The target is a eukaryotic Tim44-like domain-containing protein, and the sequence used here may cover only one domain of it.

Target sequence: MGLVRSIFRVGAYGTVGTTAAFFYMMRNSTFVPISPQDPIFSSATYRRNNPNRNPETKDLCVRTVPLSKIKPQLLEKEGKLVEAFCAGVWGGLGYAYQRSYLAKKYQDESTKHQLWSRQELQDATYEVGTQITDHFEVISKTPESIIVRCGDSPRKQGVRESDGLFEMAVQIKPSLGVAEFQLKSVFFKGMGTATEPPMPWHVEWLHRQYTKLMMETSVRRLML

The site is mostly helical. One stretch of the target presents L93, A96, Y97, Q98 and Y101, with the basic residues R99, K104, K105 and R118 nearby, and another presents L206, H207 and Y210. Strand residues H135 and F136 and the loop residue G151 lie at one end. All structures and outcomes here are computed predictions, and none has been tested by experiment.

Starting minibinder, 63 residues: MRRLTEDEFDDEFDEEIDELVDRVFESDDDSPATRIVKIVLYAIQLMYVSDPEVFEKLRELLR

Predicted structure:
């Protein structure tokens, strides 16, 4: 009797405490609307992969960090900060579970050339054509932004049933003394015609929490 | 006690995660806490990824 009640109370407090700790850790990130004029919607890749203009599930996660708190070597050369941010997304703690799962399922002789290990992901420069865990491919890279195609294997080159674009970007705002980190997601069905966004509300909510985790675990690697 | 370096911590974390992936769905425990953990882990497997088999397993847990 007493042992069963003690196990239940420990379990309940453990779940509540873990949930509270998660939301506290994620407090530094906010979601904002994506501008309708965002270049991602007029890009050749977006138009090619969503030819019927099917509805999207989309979000933009933002976190602002004072430049004084960023490792100074990442600010010394243009493009270094966004590369390190991207490496922190895929090579950080937030992606670790999904990375391990995908490696067990999809890492084989035909995909061994891709980035798989934590060290490979942390050391990469993410040039266009870089393939990550058989589910992401870099399609665009600038000094401020890296965009990957997601949703399915890079081996599927054409229009897909499930497709998406994921942008890891940083905007340095010298007048404010900050860097603004951005994780932008746009998901859609590429094949056929759809009337609804691809994700129901609870999947969209879970994706937003995962995106906050990726933001927190990537950006913390860039700070003093 | 020596503080772990970032790489040593990451290596130990990766080993624990790899073990979790191997065993995540072998538990017989039907407790609400275990069910919530399984739901979260299946959901993580689906983030940015199309996998009908995993989606169906998640649907069964949400029933």

The binder's first helix is acidic and lies along the target's A96 to K104 stretch. Its second helix meets target Y97 and Y210, and the following loop reaches G151. Each mutant is made from, and compared with, the best design so far, called the template. Changes always refer to binder positions.

In this binder, changing V to Y at position 21 leaves predicted binding about the same. The valine, in the first helix, rests against target Y97, S100, Y101 and K104. The tyrosine keeps only Y97 and K104, while binder L20 loses touch with Y97 and binder D22 loses its salt bridge to K104. The larger ring seems to be tolerated without adding anything, and the template keeps valine.

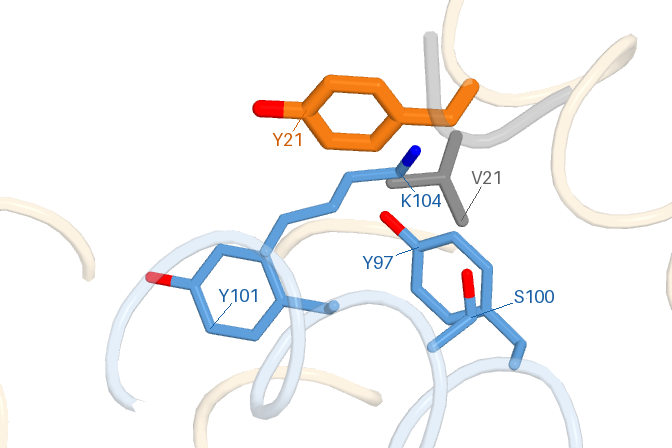
V to Y at position 21 beside target Y97, S100, Y101 and K104, with the old side chain gray, the new one orange and target residues blue. Dashes in these pictures mark polar contacts in a single prediction; the description keeps to bonds found in a majority of the models.

For the mutant with M to H at position 47, the predicted strength of binding grows. In the loop after the second helix, methionine lies against target H207 and Y210 and makes a backbone hydrogen bond to Q98. Histidine keeps all of this and adds hydrogen bonds to T211 and to the side chain and backbone of H207. A ring that can both pack and hydrogen-bond probably suits this partly polar spot better. Binder I39 and A43 also reach target L206, and binder E16 pairs with target R5, although the first helix gives up some other contacts. This mutant becomes the template.

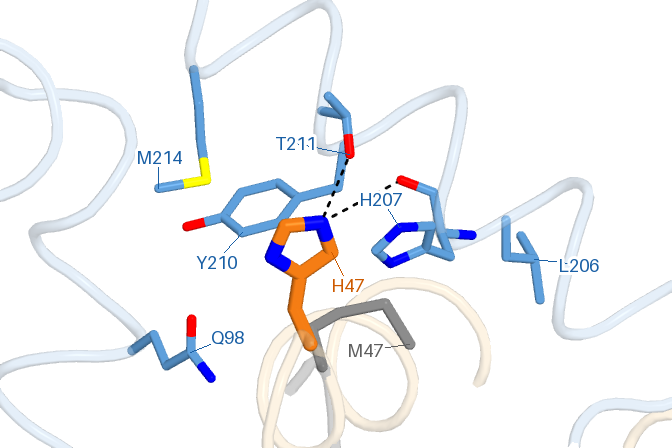
M to H at position 47, with target Q98, H207, Y210 and T211.

The thing to know about Q to I at position 45 is that it greatly weakens the predicted interaction with the target. Glutamine, at the end of the second helix, sits against target Y97 and Y101 and hydrogen-bonds to Y97. Isoleucine still touches both rings and gains a backbone hydrogen bond to Q98, but it cannot make the side-chain bond. The binder also shifts on the target, losing salt bridges to R5 and K104 and the contact of its I39 with L206. The harm may owe as much to that shift as to the missing bond. The change is not kept.

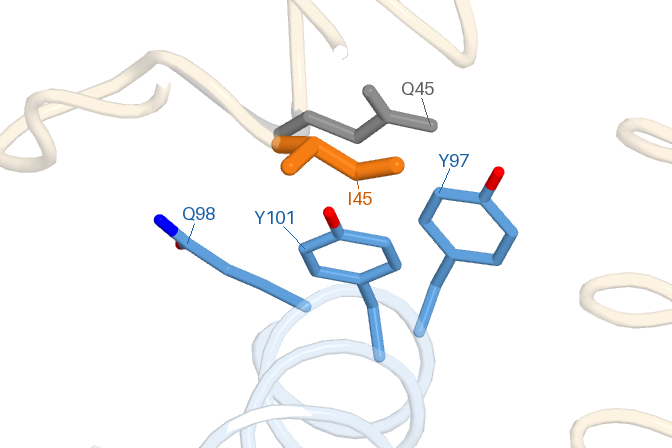
Q to I at position 45, with target Y97, Q98 and Y101.

Upon changing A to N at position 43, the complex is predicted to form much less readily. Both side chains touch target L206 from the second helix. With asparagine, however, binder I39 leaves L206, and binder H47 loses its hydrogen bonds to T211 and the H207 backbone. A larger, polar group facing a leucine plausibly unsettles this part of the interface. Alanine stays.

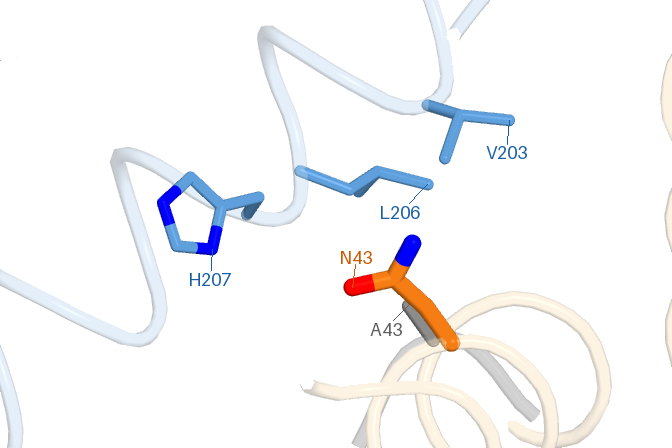
A to N at position 43, with target V203, L206 and H207.

Per the model, A to H at position 33 probably makes little difference to affinity. This second-helix position only grazes target T15 with either residue, so histidine has little to work with. A hydrogen bond from binder S50 to target S162 disappears at no clear cost. The template is unchanged.

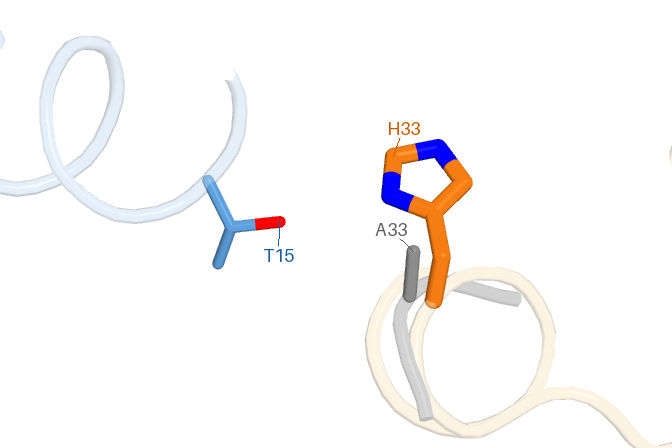
A to H at position 33, with target T15.

Relative to the template, predicted affinity increases after Y to G at position 48. This loop tyrosine is surrounded by target F136, C150, F166, S185, F187 and H207, and it hydrogen-bonds to S185. Glycine keeps only the backbone-to-backbone hydrogen bond with G151. Binder H47 picks up F136 but loses its packing against H207 and its bonds to T211 and the H207 backbone. The contacts do not explain the gain. Possibly the ring is a strained fit, or glycine lets the loop bend more comfortably. This mutant becomes the template.

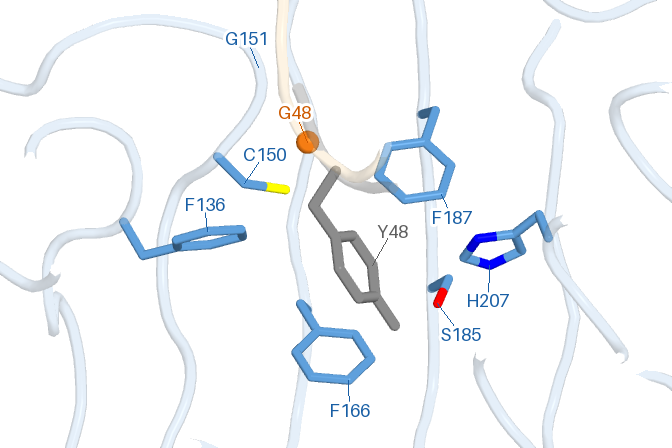
Y to G at position 48, with target F136, C150, G151, F166, F187 and H207.

In this binder, Q to N at position 45 reduces predicted binding. Asparagine makes the same hydrogen bond to target Y97 and touches the same Y97 and Y101 rings, and binder D51 even gains a hydrogen bond to Y101. The shorter side chain may fit less snugly, but the contacts give no clear reason for the drop. The template keeps glutamine.

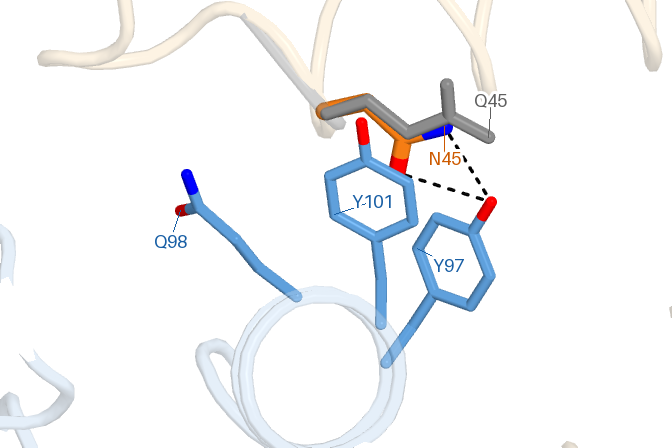
Q to N at position 45, with target Y97, Q98 and Y101.

For the mutant combining F to M at position 25 with Q to V at position 45, the predicted strength of binding shrinks sharply. In the first helix, phenylalanine brushes target Y97, whereas methionine makes no lasting contact. Valine stays against Y97 and Y101 without the glutamine's hydrogen bond. Elsewhere, binder I17 leaves Y97, and the salt bridge to target K104 passes from binder D18 to D22. Either change could be responsible, and neither is kept.

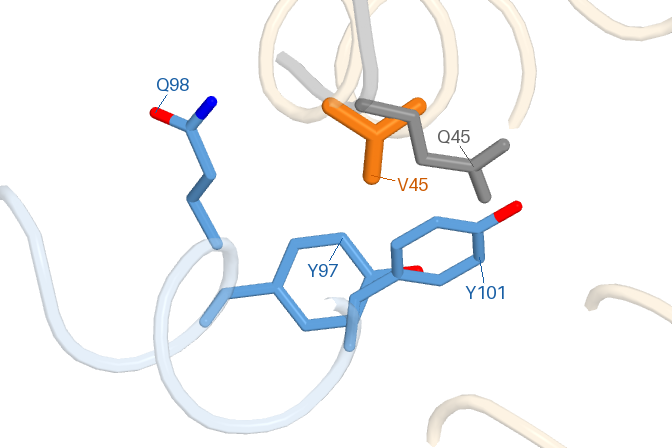
Q to V at position 45, with target Y97, Q98 and Y101.

The thing to know about I to Y at position 39 together with Q to I at position 45 is that the pair strengthens the predicted interaction. In the second helix, I39 touches only target L206. Tyrosine holds that contact and extends to H202, both lying against it and hydrogen-bonding to it. Isoleucine at 45 again sits against Y97 and Y101, with a backbone hydrogen bond to Q98. In the first helix, binder D11 gains a salt bridge to target R118, while D18 loses its own to K104.

Isoleucine at 45 was very costly alone on an earlier template, so its effect appears to depend on its surroundings. Tyrosine at 39 may help anchor the helix, but it is not tested alone, and position 48 has also changed since then. Both changes enter the template.

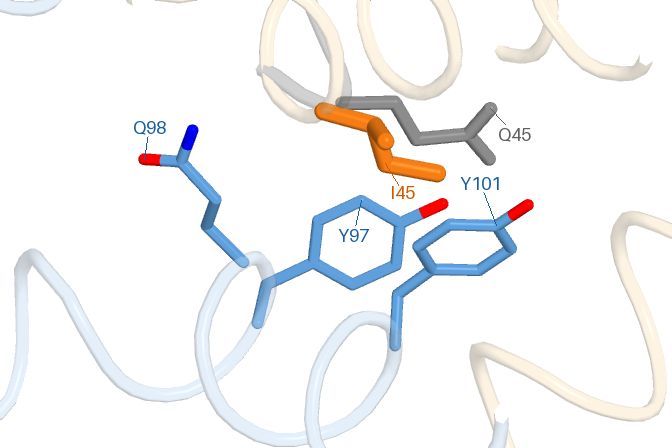
Q to I at position 45, with target Y97, Q98 and Y101.

Upon changing D to E at position 10 and D to G at position 18, the complex is predicted to form far less readily. In the template's first helix, D10 forms a salt bridge with target R118, while D18 hydrogen-bonds to S100 and touches K104. The mutant cannot be placed reliably on the target, so there are no new contacts to compare. Glutamate keeps the charge but alters its reach, and glycine removes a side chain and tends to destabilize helices. Their effects cannot be separated, and both are dropped.

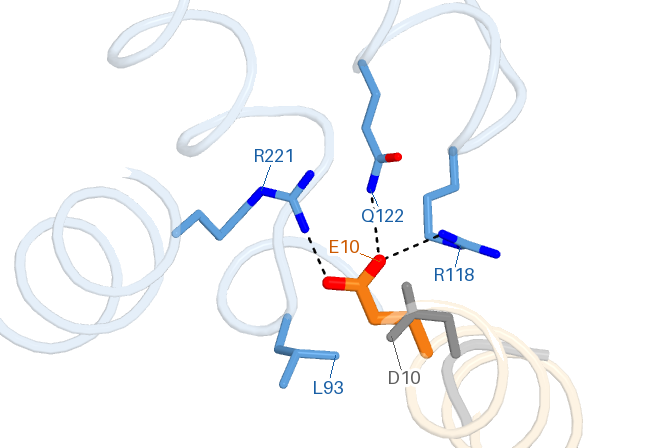
D to E at position 10, with target L93, R118, Q122 and R221.

Per the model, L to V at position 46 probably leaves affinity much as it is. The leucine, at the end of the second helix, has no consistent contact with the target, and valine only skims Q98. The position seems to contribute little directly, and leucine stays.

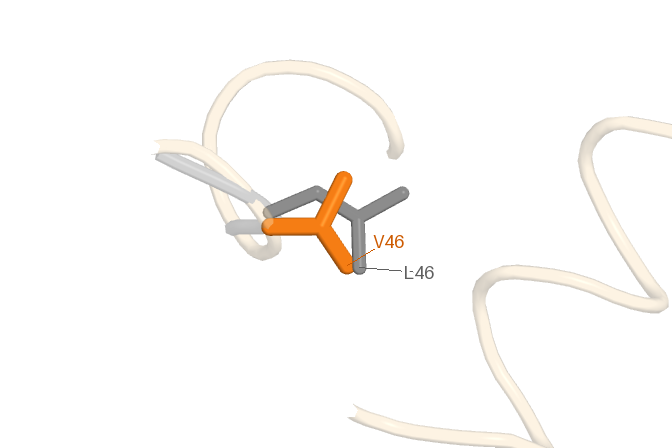
L to V at position 46, with no target residue close enough to be drawn.

Against the template, predicted affinity decreases steeply after D to E at position 10 combined with V to G at position 21. Again no dependable bound arrangement emerges. Glycine removes the side chain that lies against target Y97, Y101 and K104, and glutamate may disturb the pairing with R118. Both mutants carrying glutamate at 10 fare badly, but each also puts a glycine in the first helix, so the glutamate cannot be singled out. Neither change is kept.

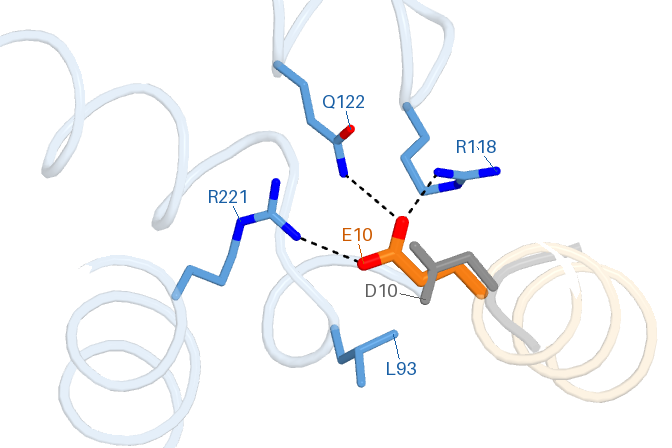
D to E at position 10, with target L93, R118, Q122 and R221.

In this binder, F to L at position 25 greatly reduces predicted binding. In the current template the phenylalanine lies against target Y101, whereas leucine only just reaches Y97. Further back along the helix, binder F13 and I17 lose A96, and I17 also loses Y97. The aromatic ring probably helps seat the whole first helix, which would also fit the poor result of the mutant containing methionine here. Phenylalanine stays.

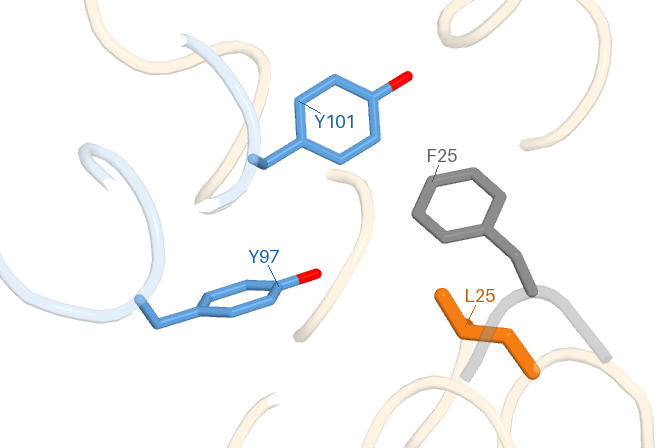
F to L at position 25, with target Y97 and Y101.

For the mutant with D to E at position 7, the predicted strength of binding is about level. Aspartate, near the start of the first helix, makes only glancing contact with target R118, and glutamate makes none that lasts. The charge is conserved and little is at stake, so the template remains as it is.

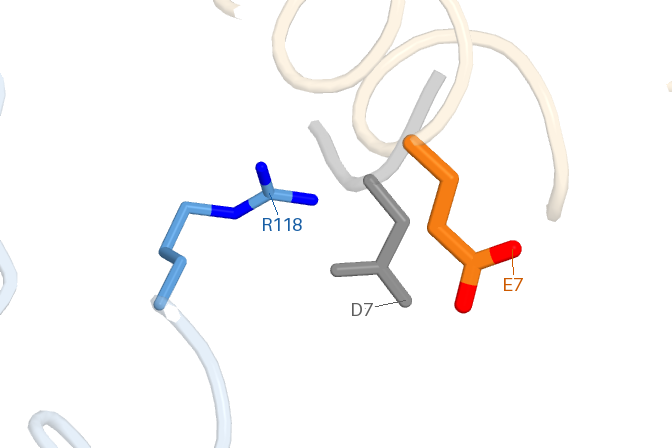
D to E at position 7, with target R118.

The thing to know about V to M at position 24 is that it severely weakens the predicted interaction. This first-helix valine is only marginally in contact with target Y97, yet with methionine the binder has no well-defined position on the target. The longer side chain may crowd the interface or the binder's own core, but the contacts cannot settle this. Valine stays.

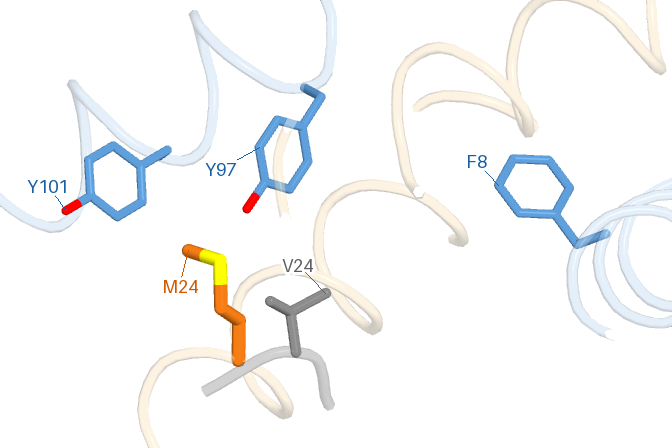
V to M at position 24, with target F8, Y97 and Y101.

Upon changing D to E at position 11, the complex is predicted to form about as readily. Aspartate forms a salt bridge with target R118, which glutamate hardly reaches. That bridge seems dispensable, perhaps because binder D10 and D14 also pair with R118. The template keeps aspartate.

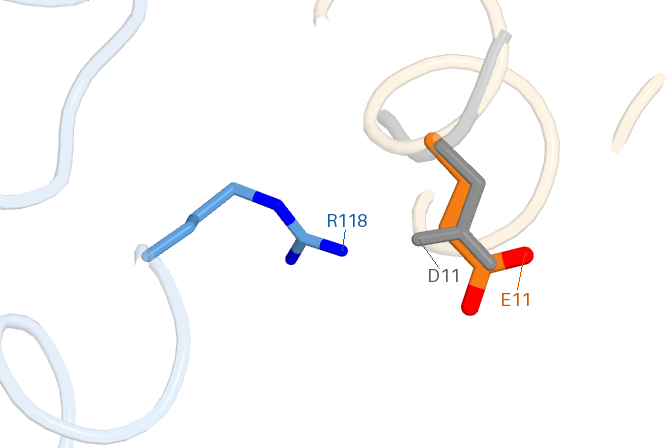
D to E at position 11, with target R118.

The best design carries I to Y at position 39, Q to I at position 45, M to H at position 47 and Y to G at position 48. It is predicted to bind far better than the starting design, and its interface is modelled with confidence.

Final sequence: MRRLTEDEFDDEFDEEIDELVDRVFESDDDSPATRIVKYVLYAIILHGVSDPEVFEKLRELLR

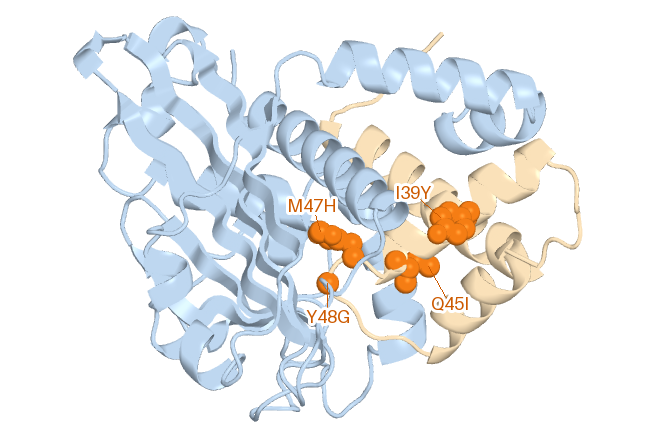
The whole final complex, with the target pale blue, the binder pale orange and side chains that differ from the start as orange spheres.

The predictions favor a binder that covers the target's L93, A96, Y97 and Y101 with nonpolar side chains, here F9, F13, I17, L20, V21, F25, L41, I44 and I45. Position 25 does best as an aromatic ring and position 24 as a compact valine. Acidic residues flank this patch, with binder D10 and D14 at target R118, D14 also at R99, D22 at K104, and D51 and E53 at K105.

Toward target H202, H207 and Y210, the predictions favor rings that can also hydrogen-bond: histidine at 47, and tyrosine at 39 together with isoleucine at 45. At 48 they prefer glycine to tyrosine, with the loop's backbone bonding to target G151. They disfavor asparagine at 43 or 45, leucine at 25, methionine at 24, and glutamate at 10 combined with glycine at 18 or 21. Positions 7, 11, 33 and 46 tolerate the changes tried, as does 21 with tyrosine, while any choice at 45 needs to be judged together with the rest of the design.